The starting design was a nanobody modelled against a YtkA-like domain-containing protein from an unclassified Bdellovibrio. All structures and binding effects here are computational predictions, not measurements.

Target sequence: MRYVLVLLMALSFETAFAKKKGKAPEGCDMYFSQQKFCGVVTWTKKPVVVAAPTAKDAAEFDLKLWDLNQGRQLNKPAVLKADQQLVVSLYMPDMGHGSEPVVLKKDDKVPGLYHVTQVLFSMEGAWEIRGRIQQGTKTIDSAAMPFMFK

Starting nanobody: QVQLVESGGGLVQTGDSLRLSCAASGRTFSDYIMGWFRQAPGKERELVAAIDHKGIFTYYADFAKGRFTISRDNAKNMLYLRMSSLKPEDTAVYYCAAIYRISDITGPEDYDYWGQGTQVTVSS

Predicted structure:
């Protein structure tokens, strides 16, 4: 005779990292606190609210990572190690869901520069633009930029 | 597409301070990385300091560290260089320069827009 046990609680790494977000240092739109990387966001195509959005309405931004272990030096970008990667996503904390995946491309020439395209917010409201630094399958650092889409 | 005009140069004594200004007009100033360069007679143009488009990250040549401060005011479309503890070897024509987007800041060949320069002369 089998007894139904209480559902096992599986805590995700995302939940644990989300709880550790403190205030970003001045001028950092995103802050990877474990690596001490400062992310600066520059919109290259601004988000717009339209009645029936399509892919042509998607926003785009550049993300530049700076290494604060080396101070605020313009010639000291943050460069991920060969076994690390950056992942960017959109999330609505109050609604508990994300949006369609963005497209992230590392710039071929400028260290620490990433181009983020297909940025579509599925509804108006409070969002987070989230970054995660992964090493293999493990998220080793994360950052969030709050963004009000209205 | 951006136009740059320097001012604030002049003749000063060793140990004096000066503030150079660079007024920008045309396209949006806040899209540009800004730099100050200098050129003494018989020398190559050299980077003095640079600042990112938000005014948060800076670069200083070794001779400038601790004596010079780069800053910007994006609301006024102004770039500044405050120079203190001036020495005769700081005598040069000072140029402001701009480059669109984040790029390599190592030399003058990376910058797209230039002012006409302002003379700084530091006497003994």
């Amino acid at each position: 005779m089998r007894y139904v046990l209480v559902l096992l609680m599986a805590l995700s790494f995302e939940t644990a990292f989300a709880k550790k977000k403190g205030k970003a240092p001045e001028g950092c739109d995103m802050y990877f606190s474990q690596q001490k990387f400062c992310g600066v966001v520059t919109w290259t195509k601004k988000p717009v609210v339209v009645a029936a959005p399509t892919a042509k309405d998607a926003a785009e931004f550049d993300l530049k990572l700076w290494d604060l272990n080396q101070g605020r030096q313009l010639n000291k970008p943050a460069v991920l190690k060969a076994d690390q990667q950056l992942v960017v996503s959109l999330y609505m904390p109050d609604m508990g869901h994300g949006s369609e995946p963005v497209v992230l491309k590392k710039d071929d020439k400028v260290p620490g520069l990433y181009h983020v395209t297909q940025v579509l917010f599925s509804m108006e409201g409070a969002w987070e633009i989230r970054g995660r630094i992964q090493q293999g399958t493990k998220t080793i650092d994360s950052a969030a930029m709050p963004f009000m889409f209205k | 597409q951006v136009q740059l005009v320097e001012s604030g140069g002049g003749l000063v004594q060793t140990g004096d301070s000066l503030r150079l200004s660079c007024a920008a007009s045309g396209r949006t100033f806040s899209d540009y990385i800004m730099g100050w360069f200098r050129q003494a007679p018989g020398k190559e143009r050299e980077l003095v300091a640079a600042i990112d488009h938000k005014g948060i990250f800076t670069y200083y040549a070794d001779f400038a560290k601790g004596r010079f401060t780069i800053s910007r005011d994006n609301a006024k479309n102004m770039l500044y260089l405050r120079m203190s503890s001036l020495k005769p070897e700081d005598t040069a024509v000072y140029y402001c320069a701009a480059i669109y987007r984040i790029s390599d800041i190592t030399g003058p060949e990376d910058y797209d827009y230039w002012g006409q320069g302002t003379q700084v002369t530091v006497s003994s």

Residues are numbered sequentially along each chain, without an antibody numbering scheme. The nanobody sat against the target's strands and neighboring loops, mainly using CDR2. Its Phe57 nestled among target Cys38, Trp66, Leu68, Arg72, Gln73 and Leu74, while its Thr58 made backbone hydrogen bonds with Arg72 and Leu74. Binder Lys54, and Arg101 in CDR3, formed salt bridges with target Asp29 and Asp62, respectively. Each step was compared with the parent sequence, the best design up to that point.

## Step 1: Positions 51, 54 and 59

Think of Ile51 to Leu, Lys54 to Leu and Tyr59 to His, together in CDR2, as a predicted downgrade to binding. In the parent, Ile51 had grazed target Leu74, Lys54 had met Asp29 and Val40, and Tyr59 had rested on Asn75. The variant could not be placed reliably. Losing the Asp29 salt bridge may have hurt, but no mutation was isolated.

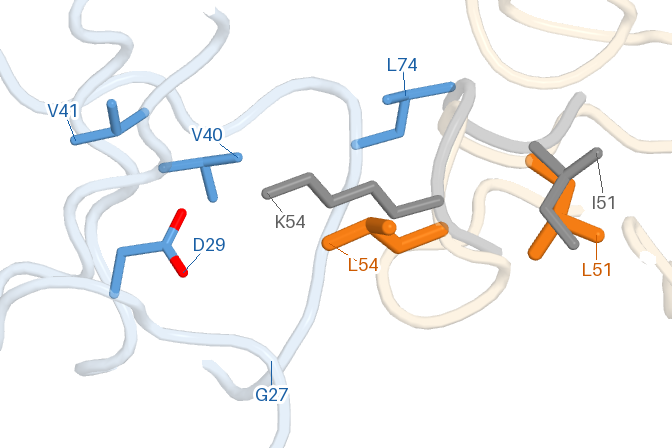
Lys54 to Leu and Ile51 to Leu near target Asp29, Val40 and Leu74, with old side chains gray, new ones orange and target residues blue. Each close-up shows one of several predicted models, with close polar atoms joined by dashes; the text follows the consensus of the predictions, so the two can differ.

## Step 2: Position 52

Following Asp52 to Trp in CDR2, predicted binding was sharply reduced. The aspartate had only brushed target Leu74, and the variant had no dependable pose. There was probably too little room for an indole ring.

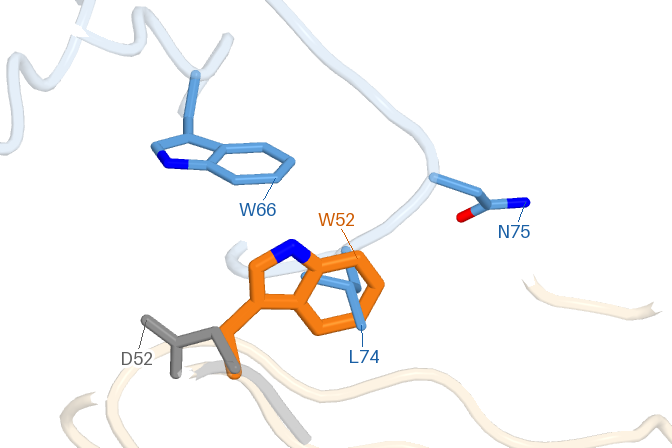
Asp52 to Trp, overlaid on the parent's pose, near target Trp66, Leu74 and Asn75.

## Step 3: Position 57

Flagging Phe57 to Glu: predicted to be far looser than the parent sequence. The ring had occupied the largely hydrophobic patch around target Trp66, Leu68 and Leu74. No convincing complex emerged with glutamate, plausibly because burying a charge there is costly.

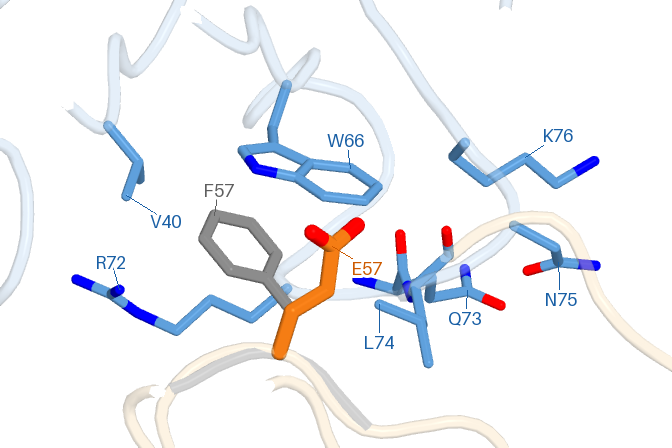
Phe57 to Glu, overlaid on the parent's pose, near target Trp66, Arg72 and Leu74.

## Step 4: Position 57 again

Think of Phe57 to Ala as a large downgrade to predicted binding. The pose was again uncertain. Alanine brings no charge, so this suggests the patch around target Trp66 needed the ring's nonpolar bulk.

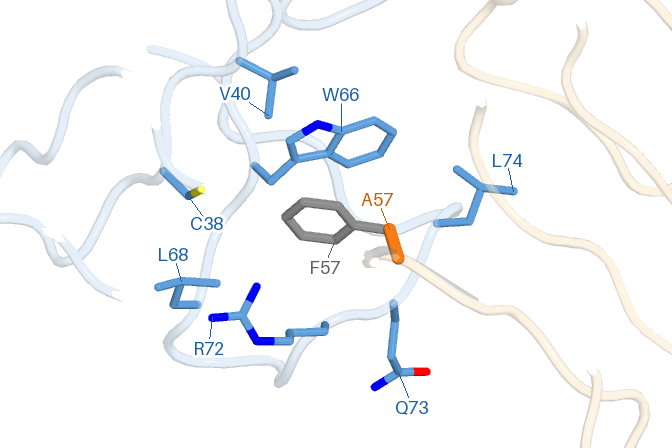
Phe57 to Ala, overlaid on the parent's pose, near target Cys38, Trp66, Leu68 and Leu74.

## Step 5: Position 101

Following Arg101 to Lys in CDR3, modelled binding was essentially unaltered. Lysine kept the positive charge but lay against target Thr42, giving up the salt bridge to Asp62. That bridge was apparently dispensable, and Arg101 stayed.

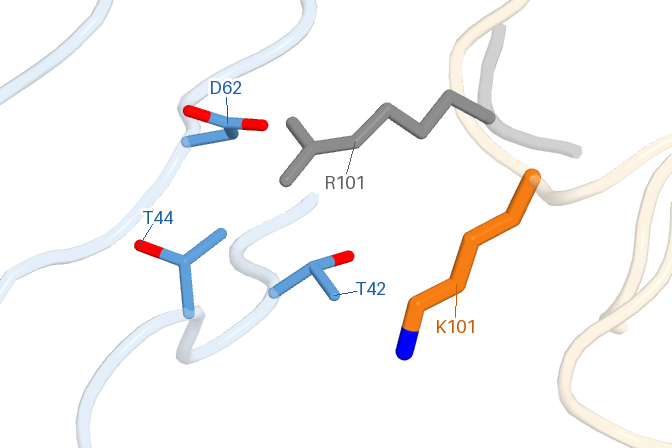
Arg101 to Lys beside target Thr42, Thr44 and Asp62.

## Step 6: Position 105

Flagging Ile105 to Val in CDR3: in the prediction, probably indistinguishable from the parent sequence. Isoleucine had leaned on target Leu74, whereas the shorter valine made no lasting contact. The interaction seemed to contribute little, and Ile105 remained.

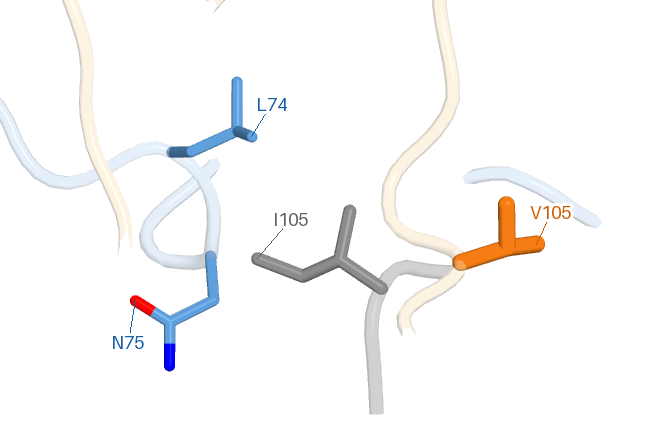
Ile105 to Val near target Leu74 and Asn75.

## Step 7: Positions 51 and 56

Think of Ile51 to Leu with Ile56 to Val as a predicted upgrade. Residue 51 still only skimmed target Leu74, while residue 56 shifted from Gly27 and Arg72 to Glu26 and Gly27. The smaller valine may have suited that target loop, though the credit could not be divided. Both mutations entered the parent sequence.

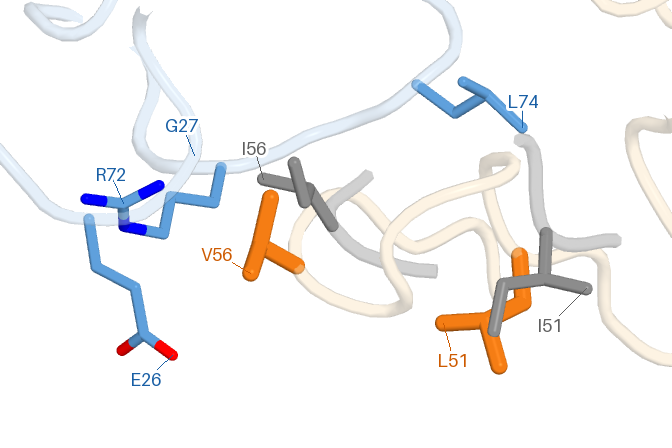
Ile56 to Val and Ile51 to Leu with target Glu26, Gly27, Arg72 and Leu74.

## Step 8: Position 102

Following Ile102 to Leu in CDR3, predicted binding was about the same. Firm contact with target Lys64 and Leu113 gave way to glancing contact with those residues, Trp66 and Val110, while binder His53 settled against Val40. Either aliphatic shape seemed acceptable, and Ile102 was retained.

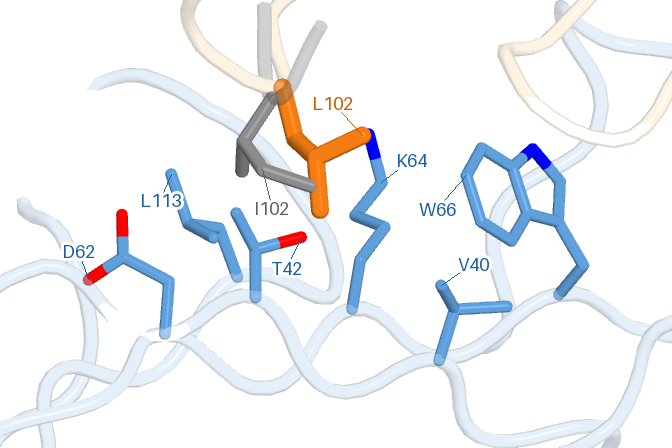
Ile102 to Leu near target Lys64, Trp66 and Leu113.

## Step 9: Position 58

Flagging Thr58 to Phe in CDR2: expected to be tighter than the parent sequence. The backbone hydrogen bonds to target Arg72 and Leu74 persisted and nothing new appeared, so the contacts did not explain the gain. Phe58 was carried forward.

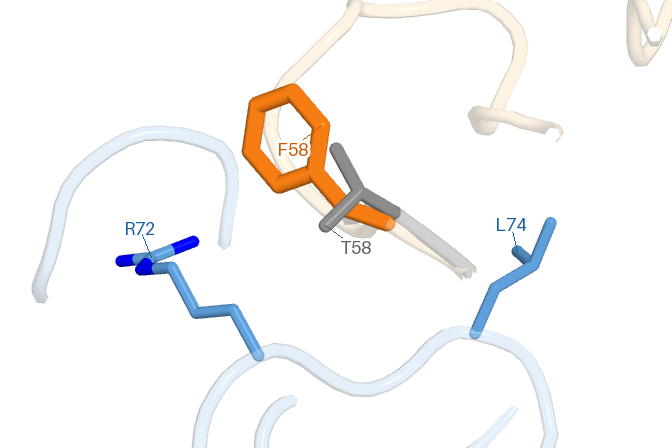
Thr58 to Phe beside target Arg72 and Leu74.

## Step 10: Position 58 again

Think of Phe58 to Trp as a downgrade to modelled binding. Tryptophan preserved the same backbone bonds and also pressed against target Arg72. Despite that added contact, the larger ring may have fitted less comfortably, and Phe58 stayed.

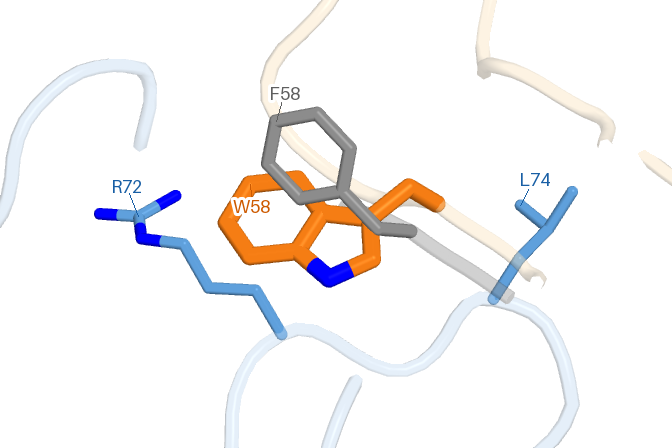
Phe58 to Trp beside target Arg72 and Leu74.

## Step 11: Positions 51, 57 and 102

Following Leu51 to Gly, Phe57 to Tyr and Ile102 to Phe, predicted binding was greatly reduced. The parent's residues had respectively grazed target Leu74, filled the Trp66 patch and rested on Lys64. The variant had no trustworthy placement. Glycine's flexibility, tyrosine's hydroxyl or the extra bulk at 102 could each have contributed.

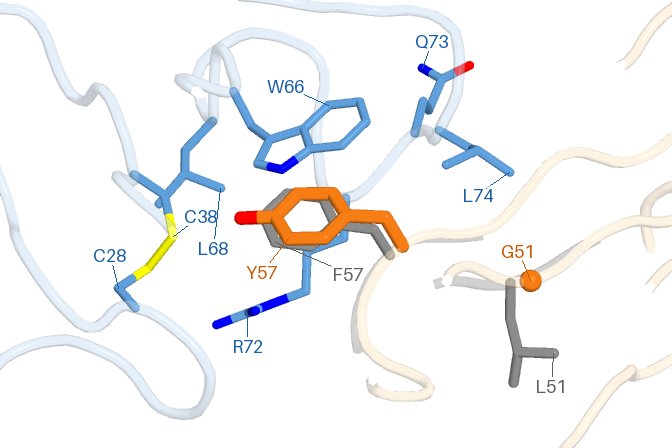
Phe57 to Tyr and Leu51 to Gly near target Trp66, Leu68 and Leu74.

## Step 12: Positions 31, 53 and 104

Flagging Asp31 to Thr, His53 to Ser and Asp104 to Asn, one in each CDR: predicted to be tighter than the parent sequence. Thr31 reached target Thr42, where aspartate had made no stable contact. Ser53, like the histidine, only brushed Val40, and residue 104 remained off the interface.

Binder Lys54, Phe57 and Tyr59 also picked up contacts with target Val40, Gln73 and Leu74, respectively. Shedding negative charge may have helped the surfaces meet, but no single mutation could be credited. All three were kept.

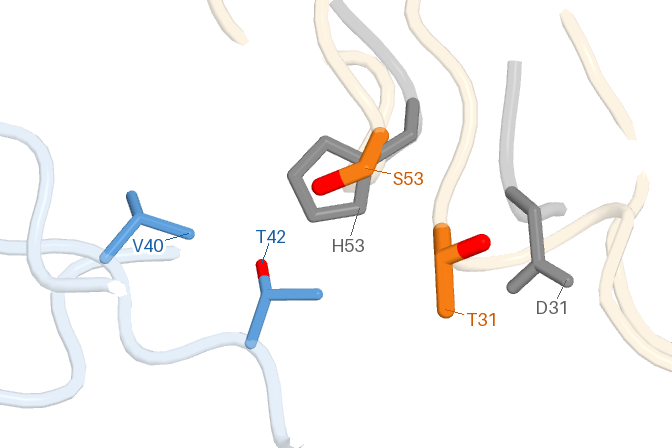
His53 to Ser and Asp31 to Thr near target Val40 and Thr42.

## Step 13: Position 99

Think of Ile99 to Pro in CDR3 as an upgrade to predicted binding. Neither residue held any contact with the target, although binder Val56 traded target Gly27 for Arg72. Proline restricts the backbone and may have steadied CDR3 in a useful shape. It joined the parent sequence.

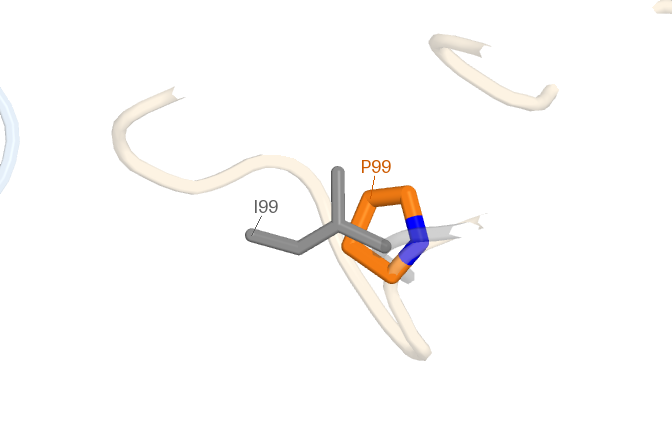
Ile99 to Pro, with no target residue close enough to be drawn.

## Step 14: Position 51

Following Leu51 to Thr, computed binding was effectively unaltered. Both side chains merely skimmed target Leu74, which may be why a smaller, more polar one was tolerated. Leu51 stayed.

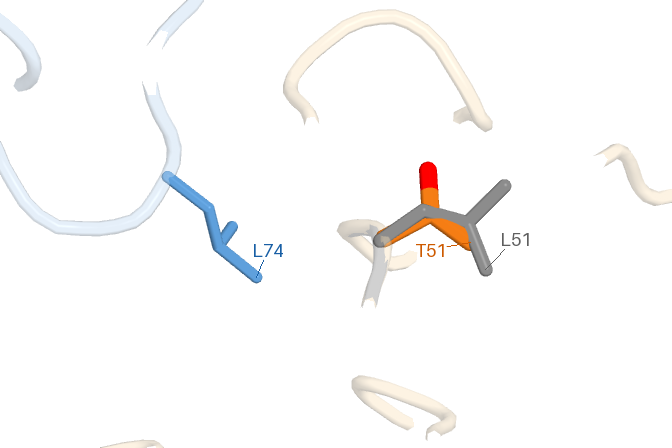
Leu51 to Thr near target Leu74.

## Step 15: Position 53

Flagging Ser53 to Arg: expected to be much looser than the parent sequence. Serine had just grazed target Val40. Arginine lay against it, formed a salt bridge with Asp29, and hydrogen-bonded to Thr42 and the Val41 backbone.

However, binder Val56 lost target Arg72, and binder Tyr59 lost Leu74. Accommodating the long side chain may have pulled CDR2 out of position. Ser53 was retained.

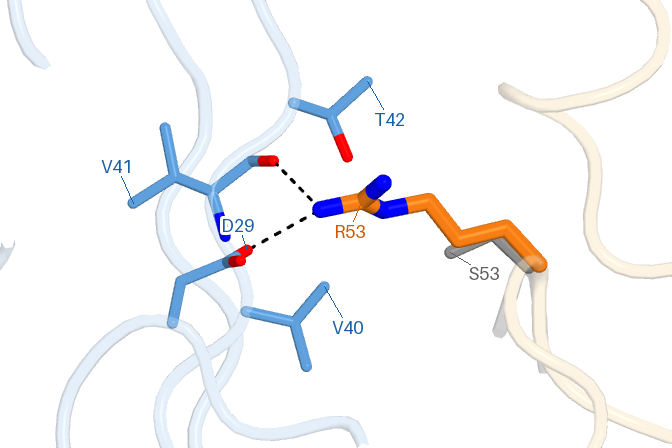
Ser53 to Arg with target Asp29, Val40, Val41 and Thr42.

## Step 16: Position 56

Think of Val56 to Trp as a predicted downgrade. Valine had touched target Glu26 and Arg72. Tryptophan extended this to Pro25, Gly27 and Leu68, with hydrogen bonds to the Glu26 backbone and, through its own backbone, to Arg72. Binder Phe58 also leaned on Arg72. The contacts did not account for the loss, though crowding was possible, and Val56 stayed.

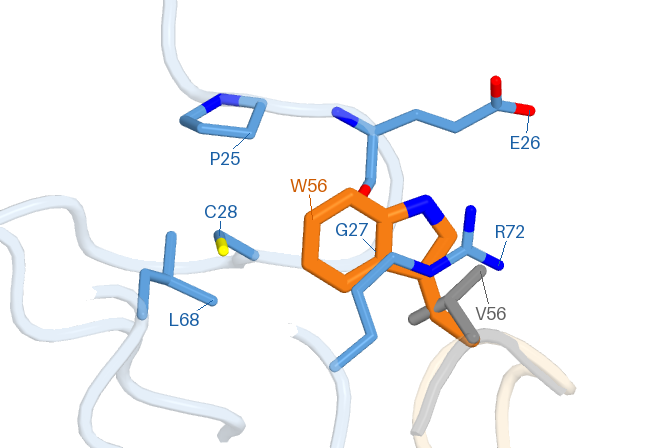
Val56 to Trp among target Pro25, Glu26, Gly27, Leu68 and Arg72.

## What this target wants

The best design came from step 13 and carried Thr31, Leu51, Ser53, Val56, Phe58, Pro99 and Asn104. It had a confidently modelled interface and was predicted to bind far better than the start.

Final nanobody: QVQLVESGGGLVQTGDSLRLSCAASGRTFSTYIMGWFRQAPGKERELVAALDSKGVFFYYADFAKGRFTISRDNAKNMLYLRMSSLKPEDTAVYYCAAPYRISNITGPEDYDYWGQGTQVTVSS

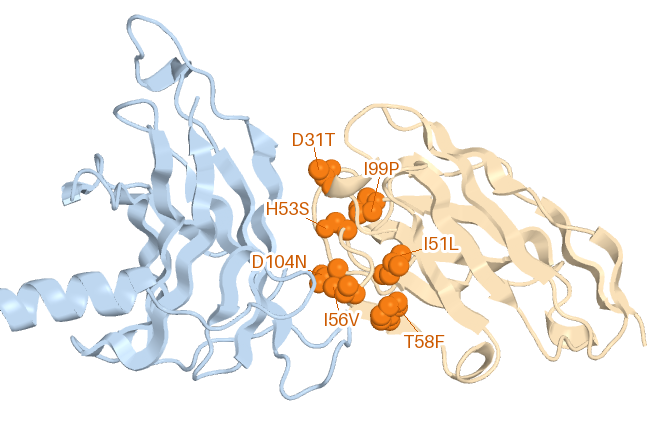
The final complex, with the target pale blue, the binder pale orange and side chains that differ from the start as orange spheres.

The predictions favor an interface built around CDR2. Binder Phe57 filled the patch formed by target Cys38, Trp66, Leu68, Arg72 and Leu74, and Phe58 paired its backbone with Arg72 and Leu74. Lys54 supplied a positive charge for target Asp29 and Tyr59 covered Leu74 and Asn75, though neither was tested alone.

Around that core, the models favor compact side chains at binder positions 52, 53 and 56, and proline at 99. Thr31, against target Thr42, arrived only as part of a favorable group. Positions 51, 101, 102 and 105 tolerated modest substitutions.

The predictions argue against glutamate or alanine at 57, arginine at 53, and tryptophan at 52, 56 or 58. On this surface, bulkier residues repeatedly added contacts while weakening predicted binding.